Target, a 2Fe-2S ferredoxin-type domain-containing protein from Actinomycetes: MSDEPTPLRNGPVATAAAGAVPDEITIKLDGRTTAAPYSAGDTILQTARMAGLQAPSSCEIGSCATCMARITHGSARMLNNDALEPDEVDEGWVLTCQALPTSCTVRVEYE

Starting design, a 77-residue minibinder: NFDYDKFLNVKSIKKMKKLVKKFSKKSHKKIKQLEHIEQQLKENGKDPEIRKDMFRLLKRIYRRFSKEIRIKIKKLV

The two are predicted to dock like this:
Amino acid sequence: MSDEPTPLRNGPVATAAAGAVPDEITIKLDGRTTAAPYSAGDTILQTARMAGLQAPSSCEIGSCATCMARITHGSARMLNNDALEPDEVDEGWVLTCQALPTSCTVRVEYE
Amino acid sequence: NFDYDKFLNVKSIKKMKKLVKKFSKKSHKKIKQLEHIEQQLKENGKDPEIRKDMFRLLKRIYRRFSKEIRIKIKKLV
């Protein structure tokens, strides 16, 4: 039973029945902004790397915070987070090595 | 206006860790991050890409400290 989305919520939303992932992530790093093509299942860090960016990283297991960046538009979930405090997450900070986009538009800004 | 390059060395990071441990109650994760910077500087301190990454991390850590702690850190120089 592959049902249609609930129609009453917003007409255009019915055409986006697939999960909310972006076609690209907008990444600001070192004063430059890049539109990086996104493949479902990739982390934000992997997406930055595939676009040729030298994104910061170290542990890549969620413990050191070297990879952190702030989501300014959209959302993501983290597979693991042993480095960011809850209030940092509330401000939009994510560990990009652990972060999977969960919205159709994602913009990320490194420190 | 904090000079991150001045503090991006093993000796200064150790002093900063000690100060933060003494005067901050909720700093365990930030102390771990300072320890990570210290270790990276010990092992890879001449690598410009690692220094750039540690500079960014130090800047983020410093900005998370309270004004009182930041004032104390500035006096370490």

The site consists mostly of loops. Target residues P56, C64, A65, T66, M68 and W93 offer a largely nonpolar surface, while D30, E111 and the stretch from D82 to E91 supply negative charge. The binder meets them with its second and third helices. All structures and binding effects described here are computed, and none has been measured.

## Candidate 1: H36→F + D53→Q

The thing to know about H36→F + D53→Q is that it is predicted to greatly weaken the interaction with the target. In helix 2, binder H36 hydrogen bonds to target S58 and T66 and rests against C64. Phenylalanine touches target S58 and C64, but its ring cannot form those bonds. In helix 3, Q53 keeps the aspartate's contacts with target P56 and T66, so position 36 is the likelier cause, although neither mutation is tested alone. The starting design remains the baseline.

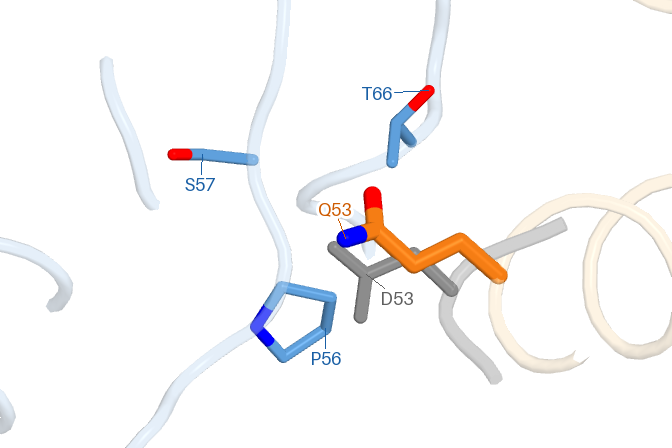
D53→Q beside target P56, S57 and T66, with the old side chain in gray, the new one in orange and target residues in blue. Here and below, any dashes link polar atoms that lie close in one sampled model; some don't hold up in repeat predictions, and the text doesn't count them.

## Candidate 2: N9→M + I69→V

When N9→M + I69→V is introduced, the modelled complex is weaker. Binder position 9 lies in a loop and position 69 in helix 4, and neither has a lasting contact with the target before or after. The contacts do not explain the loss, and both mutations are dropped.

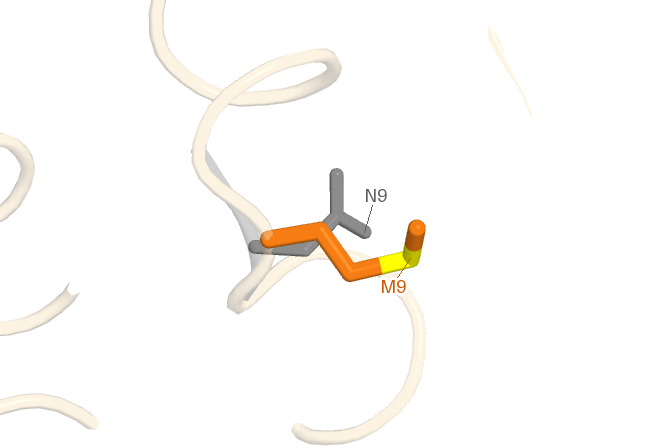
N9→M, with no target residue near enough to draw.

## Candidate 3: Q40→E

Q40→E, when placed in the baseline, unfavorably shifts predicted binding. Binder Q40, in helix 2, only grazes target S58, whereas glutamate hydrogen bonds to it. That bond may not repay the cost of bringing a negative charge toward an acidic target and partly out of water. The baseline keeps Q40.

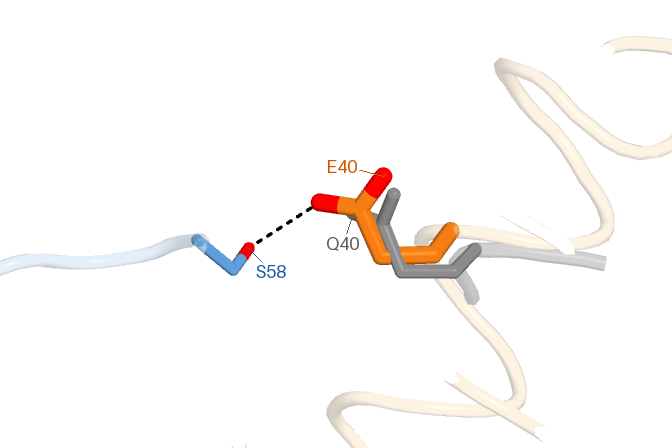
Q40→E beside target S58.

## Candidate 4: K30→R + Q33→E

If we introduce K30→R + Q33→E, what we see is much looser predicted binding. In baseline helix 2, K30 forms a salt bridge with target E88, and Q33 lies against target A65 while hydrogen bonding to the backbone of A83. The candidate cannot be placed reliably on the target, so its contacts are unknown. Arginine preserves a charge, whereas glutamate adds a negative one and removes a hydrogen bond donor, which makes Q33→E the more plausible cause. Neither is kept.

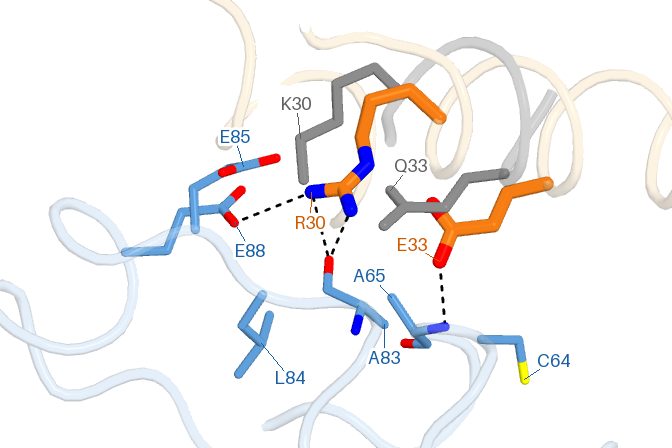
K30→R + Q33→E with target C64, A65, A83, L84, E85 and E88.

## Candidate 5: K52→N

The thing to know about K52→N is that it sharply weakens the computed interaction. Binder K52, in helix 3, makes a salt bridge with target D30, and the shorter, neutral asparagine finds no stable partner. Binder R56 and K59 also stop packing against target E111, although binder L57 gains contact with target T66. The loss may reflect both the missing charge pair and this wider rearrangement. K52 stays.

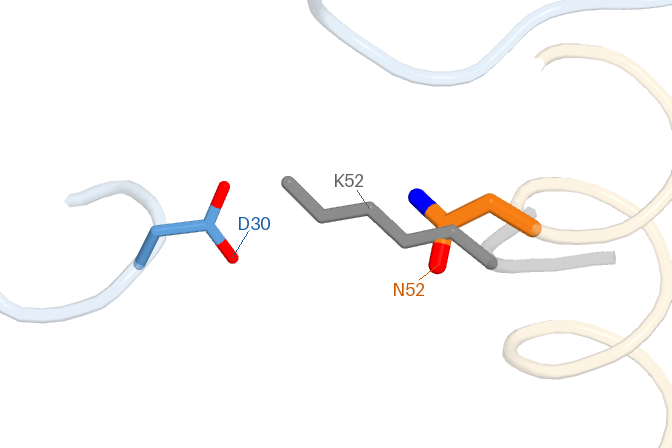
K52→N beside target D30.

## Candidate 6: Q33→N + I69→M

When Q33→N + I69→M is introduced, the complex is predicted to be far weaker. Binder N33 hydrogen bonds to the backbones of target A65 and A83 but lacks glutamine's packing against A65, while position 69 still makes no regular contact. Binder K32 gains contact with target D82, yet helix 3 loses the K52 bridge to target D30 and the packing of R56 and K59 against target E111. Perhaps the shorter amide draws helix 2 inward at the expense of helix 3. The baseline is unchanged.

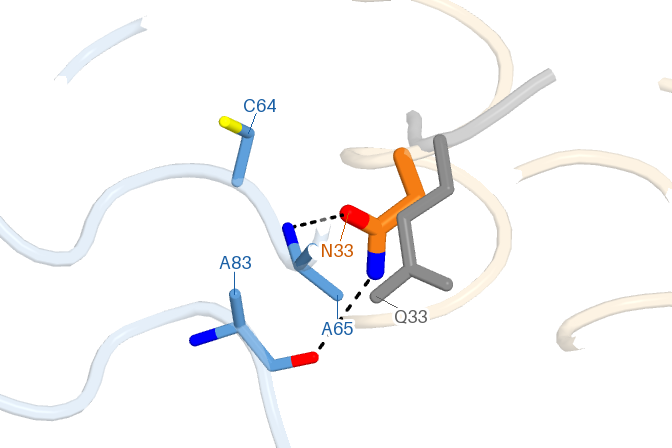
Q33→N with target C64, A65 and A83.

## Candidate 7: K52→A + R64→K

Placed in the baseline, K52→A + R64→K shifts computed binding unfavorably. Alanine gives up the salt bridge to target D30. Farther along helix 3, R64 pairs with target D87, E88 and E91, whereas lysine, with its smaller charged group, pairs only with D87 while still touching E88. Either loss of charge pairing could contribute, and both mutations are discarded.

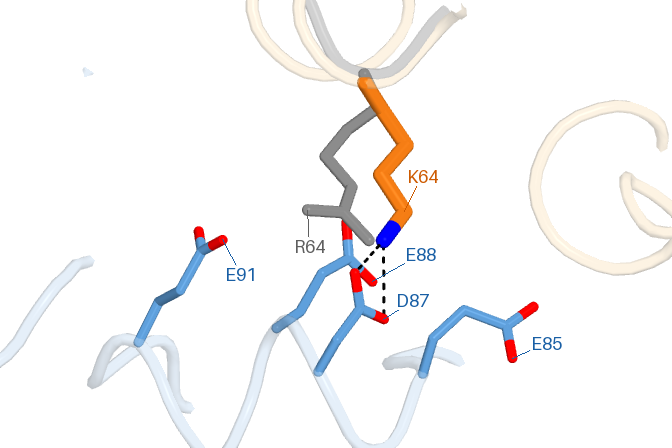
R64→K with target E85, D87, E88 and E91.

## Candidate 8: R56→S

If we introduce R56→S, we can expect much looser binding. Binder R56, in helix 3, forms a salt bridge with target D30, lies against P56 and E111, and hydrogen bonds to the E111 backbone. Serine retains only the P56 contact. Binder K52 also loses target D30, and binder R60 trades packing against target W93 for a bond to the M68 backbone. Serine is probably too small to fill this part of the interface, and it is not adopted.

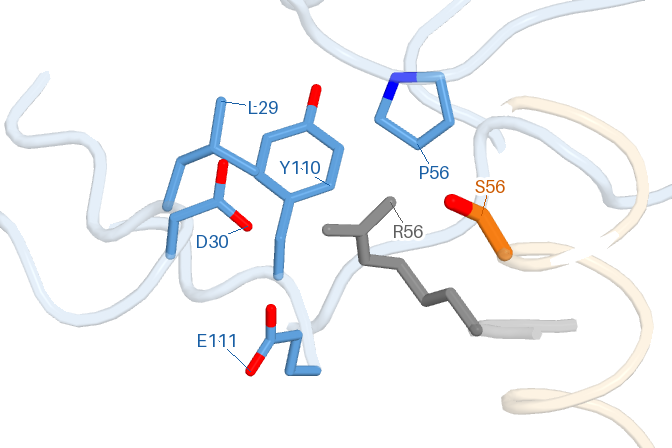
R56→S with target L29, D30, P56, Y110 and E111.

## Candidate 9: K30→Q + L57→G

The thing to know about K30→Q + L57→G is that it severely weakens the predicted interaction. No trustworthy bound arrangement emerges, so any explanation rests on the old contacts. Glutamine lacks the charge that binder K30 offers target E88. Glycine removes the side chain that binder L57 sets against target A65, and it may also destabilize helix 3. The two effects cannot be separated, and the baseline stands.

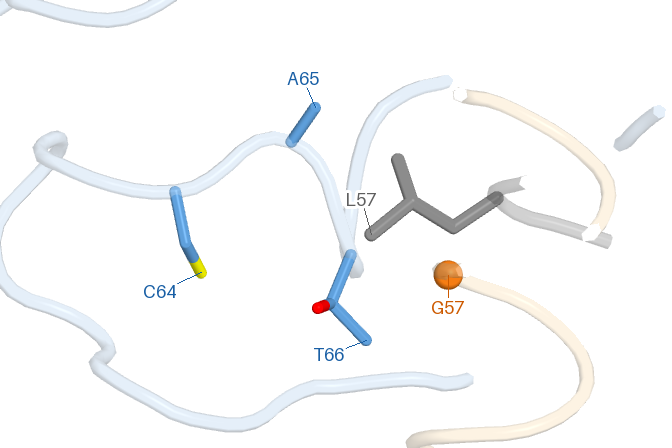
L57→G with target C64, A65 and T66.

## Candidate 10: N44→G + R64→Y

When N44→G + R64→Y is introduced, the modelled complex is tighter. Binder Y64 gives up arginine's salt bridges, lies against target E85, D87 and E88, and hydrogen bonds to D87. Exposed salt bridges often contribute little, so a ring that covers the carbon portions of acidic side chains may serve better. Binder position 44 makes no sustained target contact in either form, though glycine could ease strain in its loop. Neither mutation can be credited alone, and both enter the baseline.

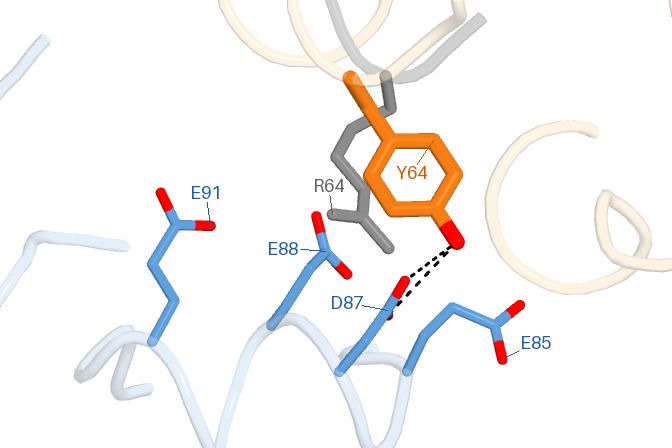
R64→Y with target E85, D87, E88 and E91.

## Candidate 11: S27→N + H28→N

S27→N + H28→N, when placed in the baseline, leaves predicted binding about where it was. These binder positions sit where a loop enters helix 2, and both only brush target E85 before and after. They appear too peripheral for these substitutions to matter, and the pair is not carried forward.

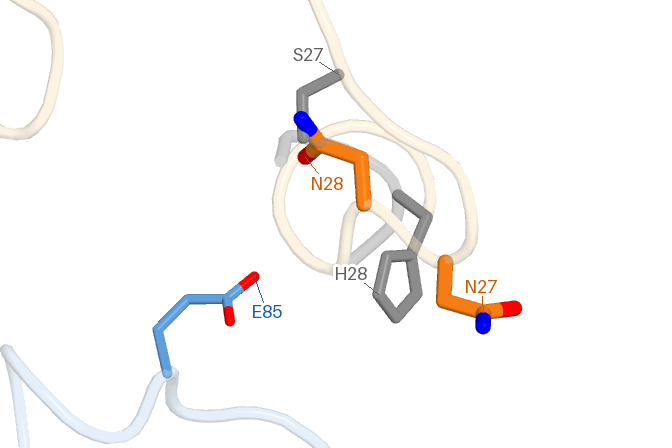
S27→N + H28→N near target E85, with the old binder superimposed on the new pose.

## Candidate 12: Q33→N + R56→Y

If we introduce Q33→N + R56→Y, the prediction is much looser binding. The pair shortens the side chain that reaches target A65 and A83 and replaces the arginine that engages target D30, P56 and E111. The binder's placement is too uncertain to reveal new contacts. Q33→N also accompanies a large loss in candidate 6, which casts suspicion on it, but the tyrosine's share cannot be read from this result. The pair is dropped.

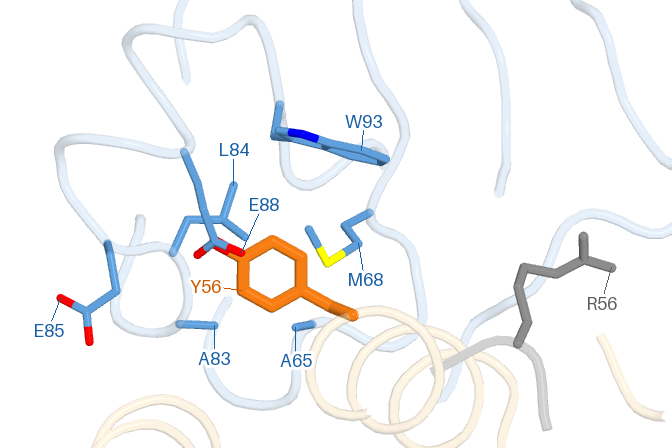
R56→Y, with the candidate superimposed on the baseline's pose and target A65, M68, A83, L84, E85, E88 and W93 drawn.

## Candidate 13: H36→Q + Q40→T

The thing to know about H36→Q + Q40→T is that it weakens the modelled interaction. Binder Q36 keeps the hydrogen bond to target T66 but loses the bond to S58 and the packing against C64. Binder T40 lacks glutamine's faint contact with target S58, and binder M54 no longer rests on target T66. Together with candidate 1, this suggests that histidine suits position 36 because it combines a ring with hydrogen bonding. H36 and Q40 stay.

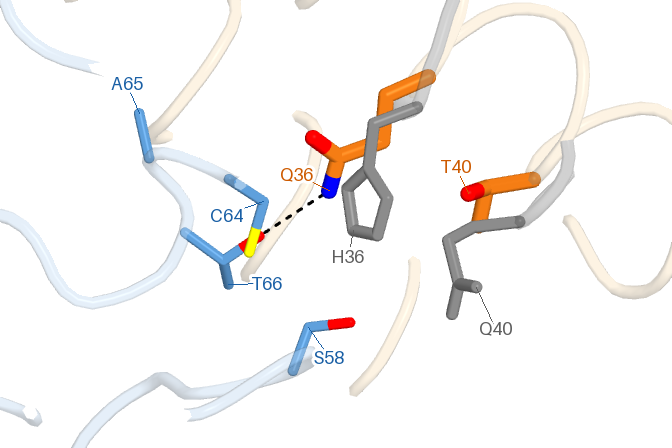
H36→Q + Q40→T with target S58, C64, A65 and T66.

## Candidate 14: K32→R + R56→Y

When K32→R + R56→Y is introduced, the complex is computed to be tighter. Binder Y56 leaves target D30 and E111, settles against P56, M68 and Y110, and hydrogen bonds to the M68 backbone. In helix 2, R32 skims target S63 as well as D82, which lysine already brushed. Among other shifts, binder L57 gains target T66, binder K59 bonds to the backbone of target E111, and binder R60 loses its bridge to target E88.

An aromatic ring on a nonpolar patch is a plausible source of the gain, though R32 may contribute. Candidate 12 has the same tyrosine in the same baseline, so the accompanying mutation evidently matters. Both R32 and Y56 join the baseline.

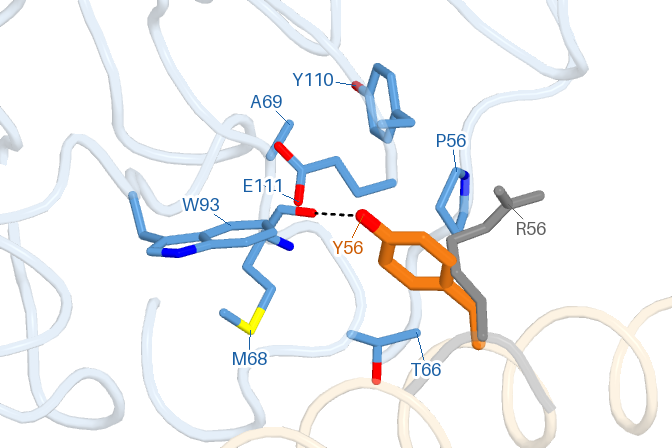
R56→Y with target P56, T66, M68, A69, W93, Y110 and E111.

## Candidate 15: L57→P

L57→P, when placed in the baseline, produces a large unfavorable shift in predicted binding. Binder L57 touches target A65 and T66, while proline reaches only T66. Neighboring Y56 loses target M68 and Y110 and turns toward target L29 and D30. Proline lacks a backbone hydrogen bond donor and probably distorts helix 3, displacing the tyrosine. L57 is retained.

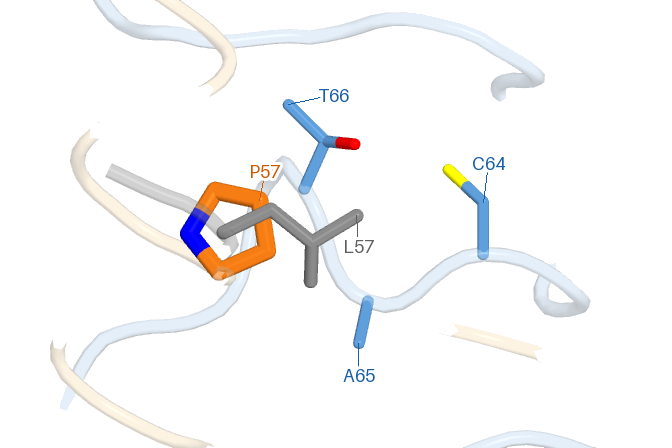
L57→P with target C64, A65 and T66.

## Candidate 16: E49→Q

If we introduce E49→Q, what we see is tighter predicted binding. Binder E49, in helix 3, has no persistent target contact, and glutamine only just reaches target Q54. Binder Y56 gains contact with target T66, while binder D53 loses target P56. These small changes do not clearly explain the gain, but removing a negative charge may reduce repulsion from the acidic target. The mutation is kept.

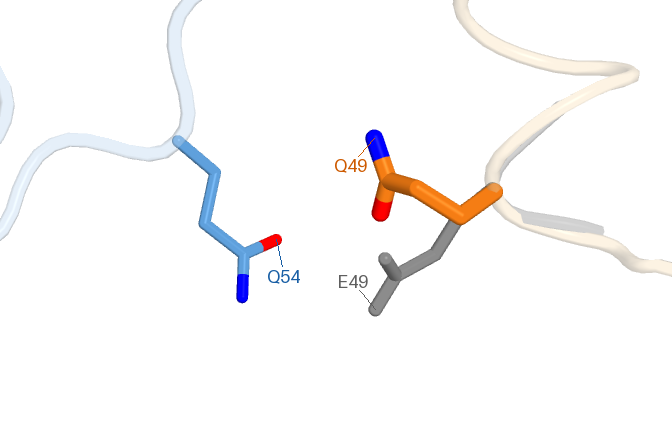
E49→Q beside target Q54.

## The resulting design

The best design is candidate 16, which carries K32→R + N44→G + E49→Q + R56→Y + R64→Y. It is predicted to bind far better than the starting design, and its interface is modelled with confidence.

Final sequence: NFDYDKFLNVKSIKKMKKLVKKFSKKSHKKIRQLEHIEQQLKEGGKDPQIRKDMFYLLKRIYRYFSKEIRIKIKKLV

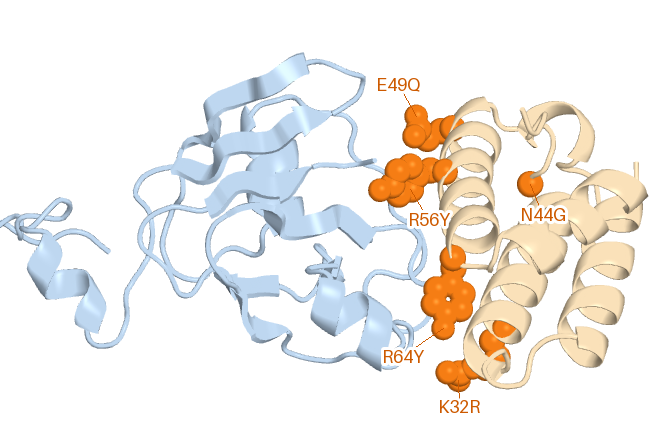
The whole final complex, with the target in pale blue, the binder in pale orange and side chains that differ from the start as orange spheres.

## What this target wants

On binder helix 2, the predictions favor polar side chains with the reach to make specific hydrogen bonds. Glutamine at 33 spans target A65 and the A83 backbone, and histidine at 36 bonds to target S58 while resting against C64. Basic residues accompany them: in the final model, binder K29 bonds to the backbone of target L84, K30 pairs with target E88, and R32 bonds to the backbone of target D82.

On helix 3, they favor large side chains that cover surface. These are tyrosine at 56 against target P56, M68 and Y110, leucine at 57 against target A65 and T66, and tyrosine at 64 along target E85, D87 and E88. Binder R60, never mutated, covers target M68 and W93. The preferences at 33, 36 and 64, and for tyrosine at 56, are inferred from paired mutations.

The predictions disfavor serine at 56, proline or glycine at 57, a shorter amide at 33, and new acidic residues facing the target, while a neutral amide is preferred to an acid at 49. Replacing K52 is also unfavorable while R56 is present, although its salt bridge is absent from the final model. Acidic as the site is, the favored design relies less on salt bridges than the starting one, and more on aromatic packing and hydrogen bonds to the target backbone.